# Side-chain swaps in a nanobody against a Serratia symbiotica fimbrial protein

The target is a fimbrial protein from Serratia symbiotica, possibly a single domain of it.

Target sequence: MASQQEVKLGHITQNELKDQGSSKPRPFGIQLENCDITAVGKVVSITFDGSTAGSGTTANLLGIPGVRGAGIAITDANGNRIALGQKTSLLKLVQGDNRLYFSAYLQGLASAAVVPGEFSSIADFVIDYQ

Starting nanobody, numbered sequentially along the chain: EVQLAESGGGLVEPGGSLRLSCAASGRIIRILLMGWGRQAPGKQRELVATIFFYGVARYVDSVKGRFTISRDNAKNTVYLQMNSLKPEDTAVYYCNADFVDDSGEVEDSWGQGTQVTVSS

Co-folded model of the target and the binder:
Amino acid sequence: MASQQEVKLGHITQNELKDQGSSKPRPFGIQLENCDITAVGKVVSITFDGSTAGSGTTANLLGIPGVRGAGIAITDANGNRIALGQKTSLLKLVQGDNRLYFSAYLQGLASAAVVPGEFSSIADFVIDYQ
Amino acid sequence: EVQLAESGGGLVEPGGSLRLSCAASGRIIRILLMGWGRQAPGKQRELVATIFFYGVARYVDSVKGRFTISRDNAKNTVYLQMNSLKPEDTAVYYCNADFVDDSGEVEDSWGQGTQVTVSS
């Protein structure tokens, strides 16, 4: 079963985010322990969910409480955006432990200036076994 | 341990070009992301460009159209082609890699840096 995962985005400057810039992507793994592929299937898809932020080309980012000028983008292992609510492509499982890789980064938004400060956000993820 | 070895820095006139390279070696299962940051004197390190293992590249706006990041996955090497260099590009350029270690954890590493100086 998957456990809670913490992703640290690091120190991010206002300059990285101005004019709709973005921070360095931070790759992370989601661990799926003790998968029995005879019971749950040989493939999964992942959907991330939470409060949304952004619009247009930067729509469906993970919102950050108290922050209006930025949101969190999530990507697959190849750097392709995964919008909140969007199922990933099918990811193959092996019997036993699996680790699935993604990345996250902070995306500046045109809607407001980014205010300096500490931030955190929470996304849920849903595992769809096939 | 993972080591990042940068090369290709130097002194160049405005408008000139340089190509940086960085090779990763050590105990690496998989490299997820490689990239370049830079730090000018008295300033914070800023990201310049990143590239995922299968080639999606990202750039900071100040270098778009002038810099190109690429990689050779067989050699765990990343390159930064820097064209139309400007005095404001003067900085120490640092290689960065995010990789999967023996335990399956994602780790990152930075190189020791290579100096790029753009001056008339």

Every structure and outcome here is computed, and none rests on a binding measurement.

## Polar contacts of CDR2 and CDR3

The first mutant has lysine in place of Val56 in CDR2 and asparagine in place of Gly104 in CDR3. The prediction puts it level with the starting design, which remains the baseline. Where valine only grazed the target, Lys56 forms a backbone hydrogen bond with the target's Asn78. Asn104 keeps glycine's backbone bond to the target's Arg99 but loses the one to Tyr101, so gain and loss may cancel.

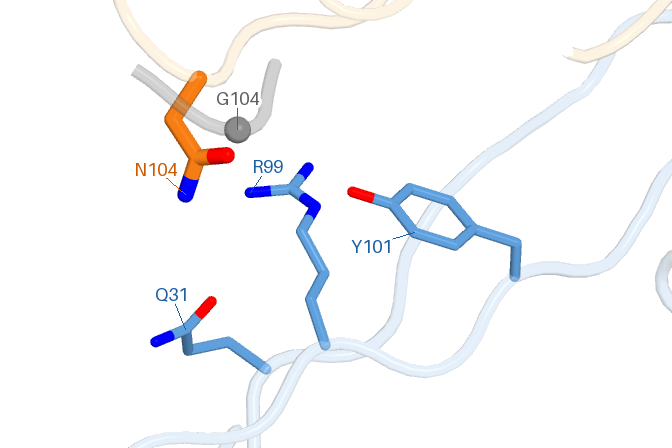
Asparagine (orange) in place of Gly104 (gray), with the target's Gln31, Arg99 and Tyr101 in blue. Dashes in these pictures mark polar contacts in a single prediction; a bond that most other predictions lack is treated as absent in the text.

Lysine in place of Val56 is next paired with glutamate in place of Asp108 in CDR3. This mutant comes out ahead in the prediction and becomes the baseline. Asp108 had no steady contact, whereas glutamate, one carbon longer, forms salt bridges with the target's Lys24 and Arg26. Lys56 only brushes the target, so the acid's added reach is the likelier explanation.

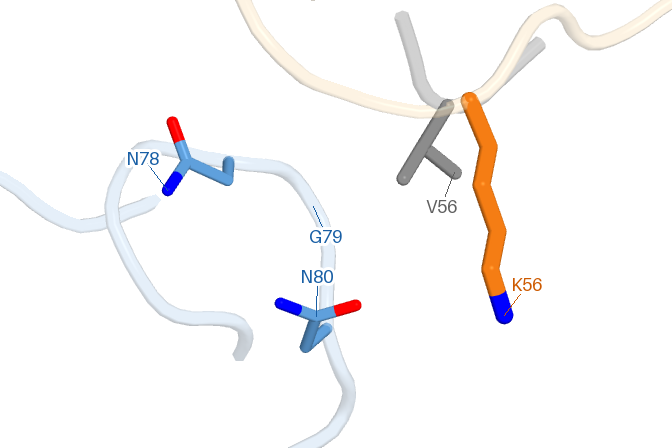
Lysine in place of Val56, beside the target's Asn78, Gly79 and Asn80.

Within CDR3, lysine in place of Ser103 and glutamine in place of Glu108 are strongly disfavored by the calculation. No reliable complex emerges. Glutamine lacks the charge behind Glu108's salt bridges, and lysine adds a positive charge where serine skimmed the target's Arg99. Either could matter on this basic surface.

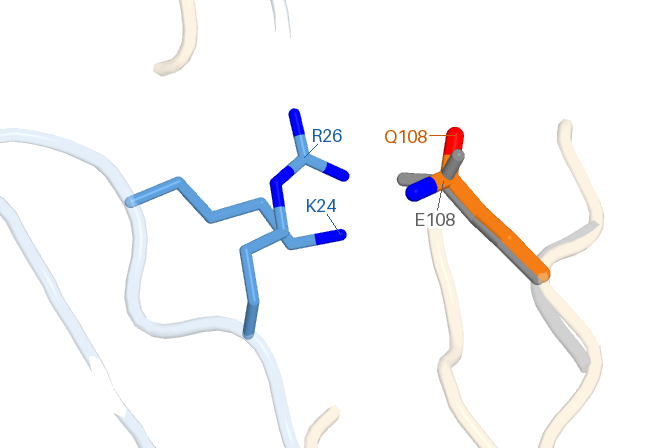
Glutamine in place of Glu108, laid onto the earlier design's pose, near the target's Lys24 and Arg26.

## The surface around the target's Pro25

Two CDR2 swaps, proline in place of Phe53 and methionine in place of Arg58, are predicted to boost binding, and both enter the baseline. Methionine gives up arginine's hydrogen bond to the target's Ser22 but still packs against Pro25 and Tyr105, rings that suit a flexible, nonpolar chain. Pro53 lightly touches the target's Ala77 and Asn78, where phenylalanine had no steady partner. The binder's Thr50 now meets the target's Pro25, hinting that the loop settles differently.

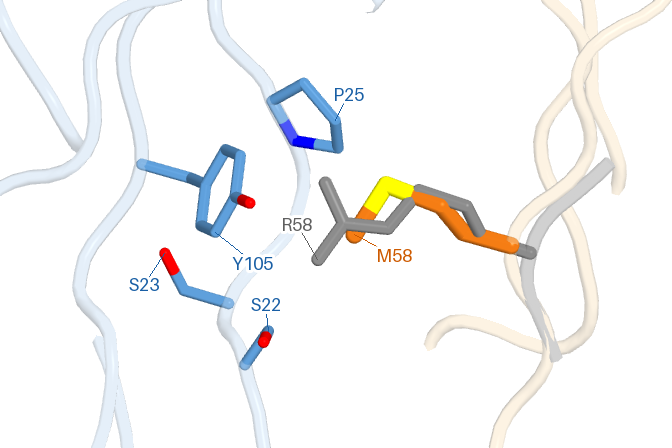
Methionine in place of Arg58, with the target's Ser22, Pro25 and Tyr105.

With phenylalanine in place of Leu33 in CDR1 and methionine in place of Phe52 in CDR2, the mutant falls far behind in the prediction. Leu33 rested on the target's Pro25 and Pro27, and Phe52 covered its Pro25, Asn78 and Gly79. Both swaps keep hydrophobicity but alter shape, which may spoil a close fit, though the model is too uncertain to show how.

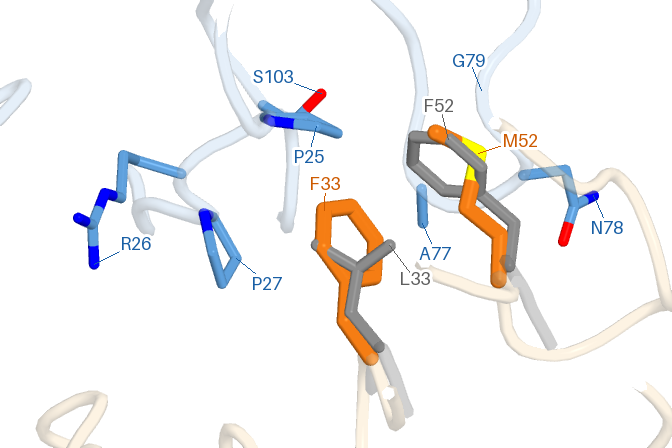
Methionine in place of Phe52 and phenylalanine in place of Leu33, near the target's Pro25, Pro27, Asn78 and Gly79.

The next mutant carries isoleucine in place of Arg30 in CDR1, tyrosine in place of Phe52, and threonine in place of Asp98 in CDR3. It is predicted to diminish binding sharply. Tyr52 retains phenylalanine's packing and adds a hydrogen bond to the target's Ser103, while Ile30 loses only glancing contacts. Thr98 forfeits the salt bridge to the target's Lys24, a plausible cost, although burying tyrosine's hydroxyl might also be unfavorable.

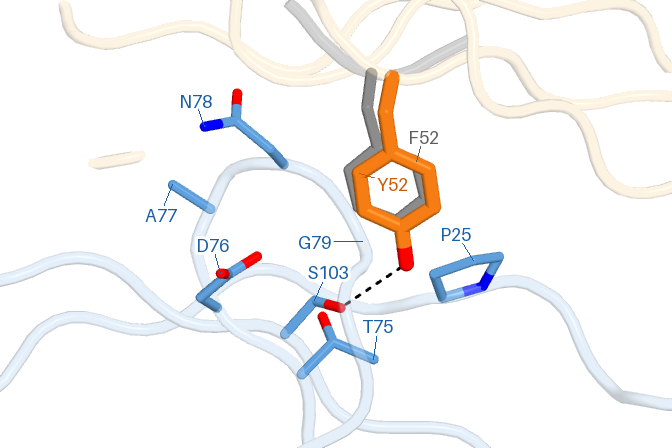
Tyrosine in place of Phe52, among the target's Pro25, Asn78, Gly79 and Ser103.

Asparagine in place of Thr50 and alanine in place of Pro53 in CDR2, with threonine in place of Glu105 in CDR3, leave predicted binding about unchanged. The baseline stands. Asn50 still lies against the target's Pro25, Ala53 drops proline's faint contacts, and Thr105 loses the salt bridge to the target's Arg99. That bridge appears dispensable, at least in this combination.

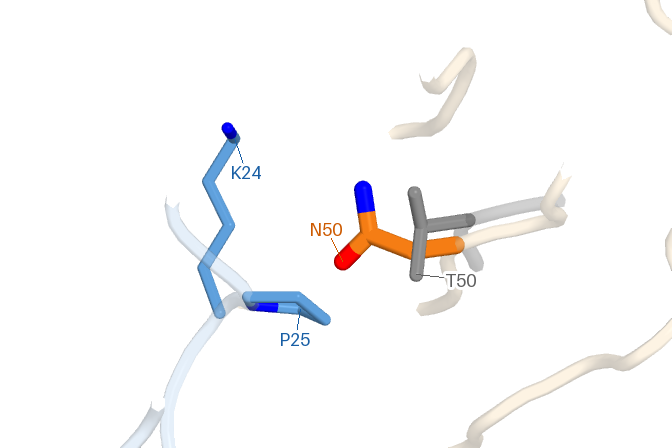
Asparagine in place of Thr50, next to the target's Lys24 and Pro25.

## The target's stretch from Lys24 to Pro27

The calculation favors a mutant with isoleucine in place of Leu33, serine in place of Tyr54 in CDR2, and tyrosine in place of Asp98. All three join the baseline. Tyr98 trades aspartate's salt bridge for a hydrogen bond to the target's Lys24, and extends its packing from Pro27 to Lys24 and Arg26. An aromatic ring can lie along such long basic side chains while its hydroxyl engages the charged tip. Ser54 adds a hydrogen bond to the backbone of the target's Asn78, Ile33 keeps leucine's contacts, and Glu108 loses its bridge to the target's Arg26. No single swap can be given the credit.

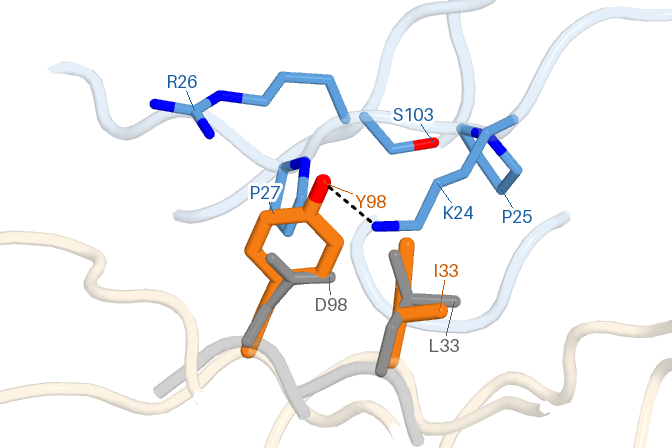
Tyrosine in place of Asp98 and isoleucine in place of Leu33, along the target's Lys24, Pro25, Arg26 and Pro27.

Valine in place of Met58, together with aspartate in place of Glu108, comes out behind in the prediction. Neither shorter residue holds a steady contact. Valine loses the target's Pro25 and Tyr105, and aspartate loses its Lys24, as does the hydrogen bond from the binder's Tyr98. Both positions seem to need length.

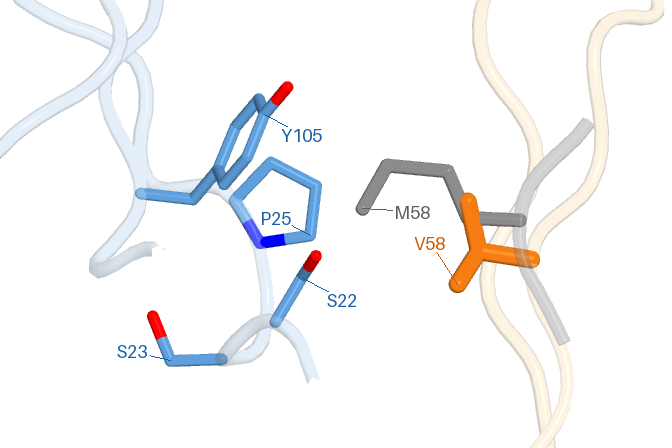
Valine in place of Met58, with the target's Ser22, Pro25 and Tyr105.

Phenylalanine in place of Leu32 in CDR1 and isoleucine in place of Phe52 are heavily disfavored by the calculation, which finds no dependable binding arrangement. Leu32 had rested on the target's Pro27. Isoleucine may be unable to reproduce Phe52's flat cover over the target's Pro25 and Gly79, but the two swaps cannot be separated.

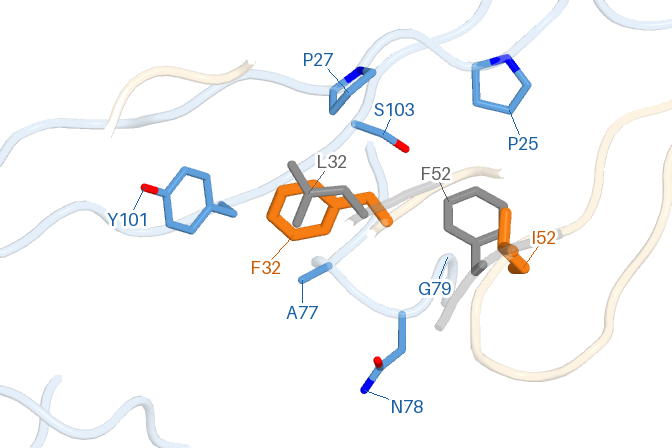
Isoleucine in place of Phe52 and phenylalanine in place of Leu32, near the target's Pro25, Pro27, Gly79 and Tyr101.

A mutant with leucine in place of Thr50 and glutamine in place of Tyr98 is predicted to diminish binding. Leu50 adds packing on the target's Lys24. Gln98 bonds to the backbone of the target's Pro25 but gives up tyrosine's contacts with Lys24 and Arg26, suggesting that a new hydrogen bond does not repay the loss of the ring.

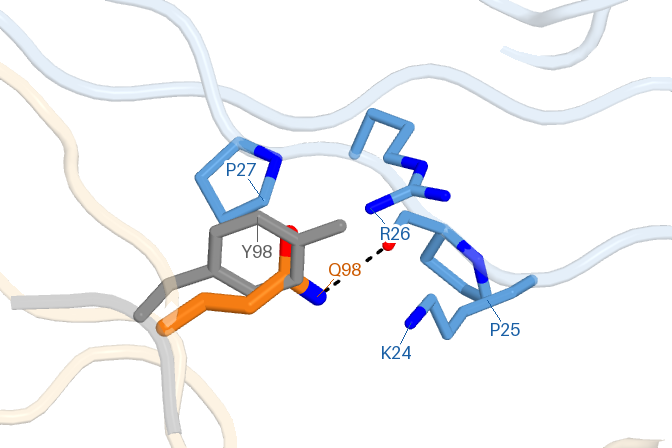
Glutamine in place of Tyr98, beside the target's Lys24, Pro25, Arg26 and Pro27.

Methionine in place of Ile33, plus isoleucine in place of Val106 in CDR3, also trails the baseline in the prediction. Met33 keeps both target prolines, and Ile106 adds the target's Phe28 to valine's Pro27 and Tyr101. However, hydrogen bonds from Tyr98 to the target's Lys24 and from Gly104 to its Tyr101 disappear. The altered packing may nudge CDR3 out of position.

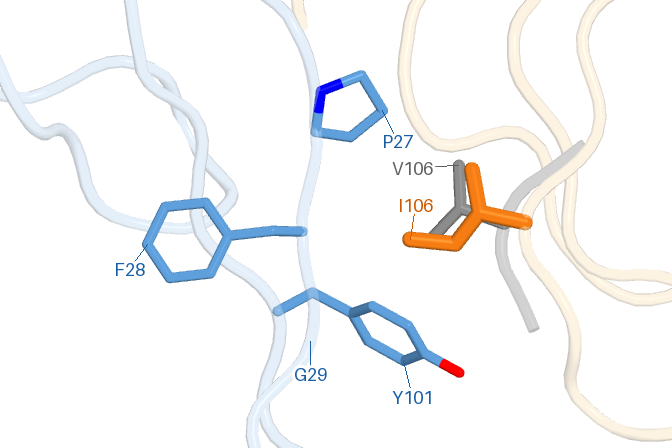
Isoleucine in place of Val106, with the target's Pro27, Phe28 and Tyr101.

Two CDR3 swaps, arginine in place of Asn96 and isoleucine in place of Val100, come out far behind in the prediction. Ile100 packs on the target's Tyr101 as valine did. Arg96 loses asparagine's hydrogen bond to the target's Lys24, and Tyr98 parts from both Lys24 and Arg26. A bulky positive residue beside that lysine is the likelier problem.

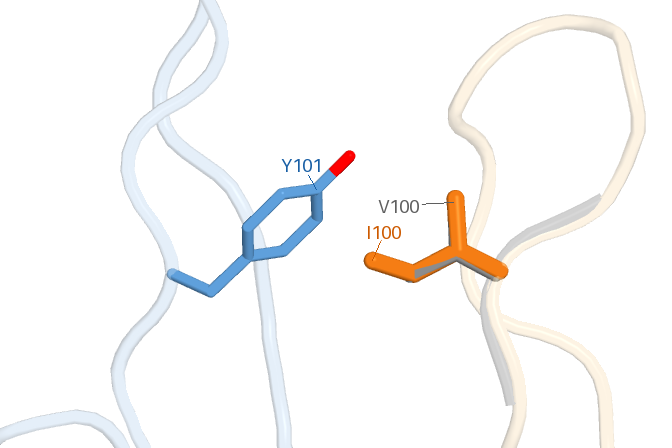
Isoleucine in place of Val100, against the target's Tyr101.

## The flanks at the target's Tyr101 and Asn78

In CDR1, leucine in place of Arg30 and tryptophan in place of Leu32 are disfavored by the calculation. Leu30 makes no steady contact. Trp32 reaches beyond the target's Pro27 to Ala77, Tyr101 and Phe102, and bonds to the Ala77 backbone. Yet neighboring Ile33 loses both target prolines, so the large ring may gain its contacts by displacing existing ones.

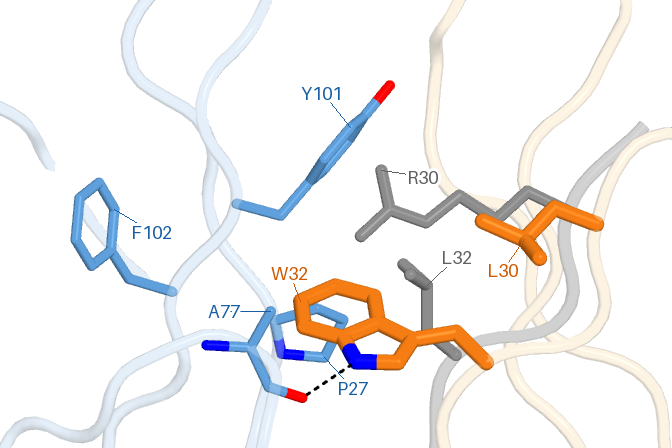
Tryptophan in place of Leu32 and leucine in place of Arg30, with the target's Pro27, Ala77, Tyr101 and Phe102.

Aspartate in place of Thr50, arginine in place of Tyr98 and aspartate in place of Glu105 are together predicted to diminish binding greatly. Asp50 puts a charge against the target's nonpolar Pro25, and Asp105 no longer reaches its Arg99. Arg98 packs on the target's Lys24 without bonding to it, bringing like charges together. Asn96 and Gly104 also lose their hydrogen bonds, suggesting a wider disturbance of CDR3.

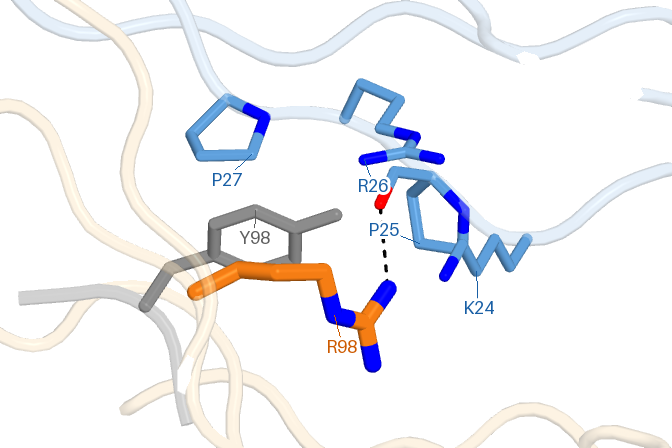
Arginine in place of Tyr98, near the target's Lys24, Pro25, Arg26 and Pro27.

The calculation disfavors lysine in place of Met58 combined with aspartate in place of Tyr98 and aspartate in place of Gly104. Lys58 bonds to the target's Ser22 but leaves Tyr105. Asp98 restores the salt bridge to the target's Lys24 at the expense of tyrosine's broad packing, and Asp104 loses the backbone bond to its Tyr101. The new polar contacts apparently fail to cover these losses.

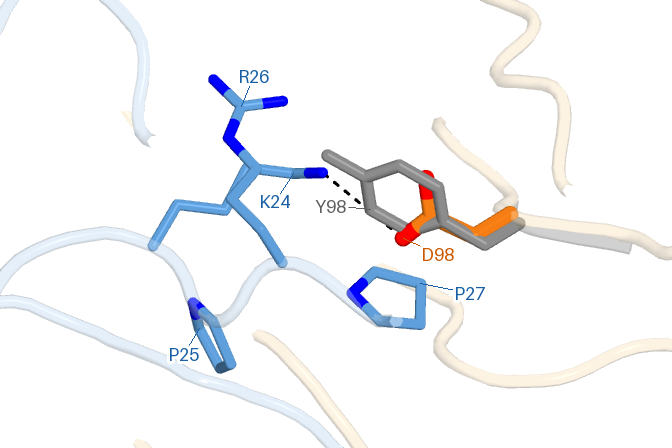
Aspartate in place of Tyr98, by the target's Lys24, Arg26 and Pro27.

Isoleucine in place of Thr50, valine in place of Pro53 and alanine in place of Val106 come out behind in the prediction. The CDR2 swaps change few contacts. Ala106 keeps the target's Pro27 but loses Tyr101, and Ile33 slips off both target prolines, so the hydrophobic patch may be underfilled.

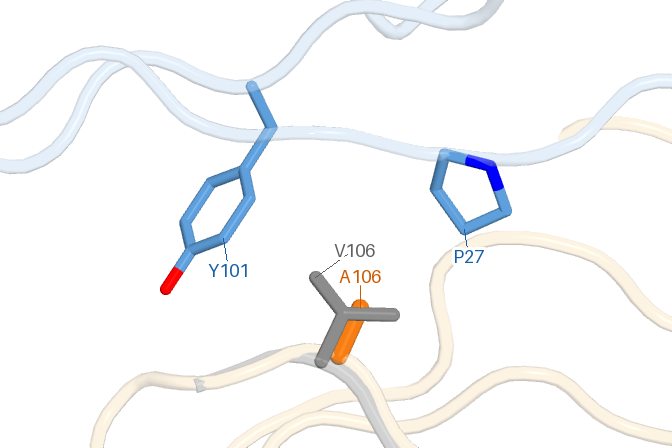
Alanine in place of Val106, with the target's Pro27 and Tyr101.

Glutamate in place of Phe52 and tryptophan in place of Asn96 are strongly disfavored by the calculation, leaving no trustworthy model of the complex. Glutamate brings charge where a ring covered the target's Pro25, and tryptophan brings bulk where a small amide bonded to its Lys24. Either might disrupt the interface.

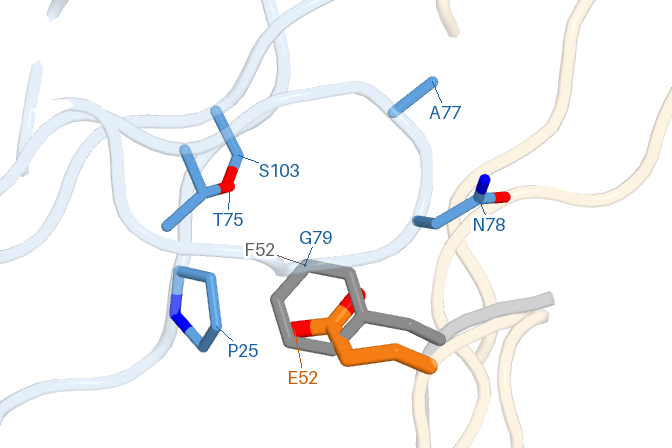
Glutamate in place of Phe52, near the target's Pro25, Asn78, Gly79 and Ser103.

## What the predictions favor

The best design is the baseline that carries Ile33, Pro53, Ser54, Lys56, Met58, Tyr98 and Glu108. It comes out far ahead of the start in the prediction, with a confidently modelled interface.

Final sequence: EVQLAESGGGLVEPGGSLRLSCAASGRIIRILIMGWGRQAPGKQRELVATIFPSGKAMYVDSVKGRFTISRDNAKNTVYLQMNSLKPEDTAVYYCNAYFVDDSGEVEESWGQGTQVTVSS

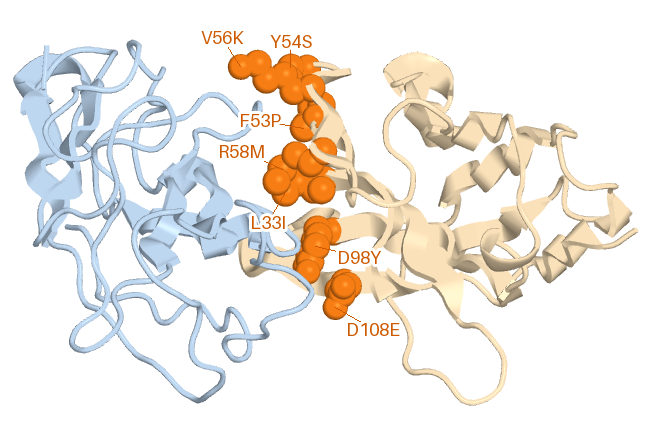
The whole final complex, with the target pale blue, the binder pale orange and side chains that differ from the start as orange spheres.

Because the swaps came in groups, preferences at single positions are inferences. The predictions favor closely fitted hydrophobic cover for the target's Pro25, Pro27 and Tyr101, supplied by moderate aliphatic residues at binder positions 32, 33, 100 and 106. They favor phenylalanine at 52, since every mutant replacing it falls far behind, and a long nonpolar chain at 58 to reach the target's Tyr105.

Around the target's Lys24, they favor a small amide at 96, tyrosine at 98 and the reach of glutamate at 108. Gly104 and Ser54 supply hydrogen bonds on the flanks, while positions 50, 53 and 105 tolerate some change.

The calculation argues against positive charge near the target's Lys24, bulky rings at binder positions 32 and 33, and shortening at 58, 106 or 108. Added contacts appear worthwhile only when the packing on the target's prolines and the bonds to its Lys24 survive.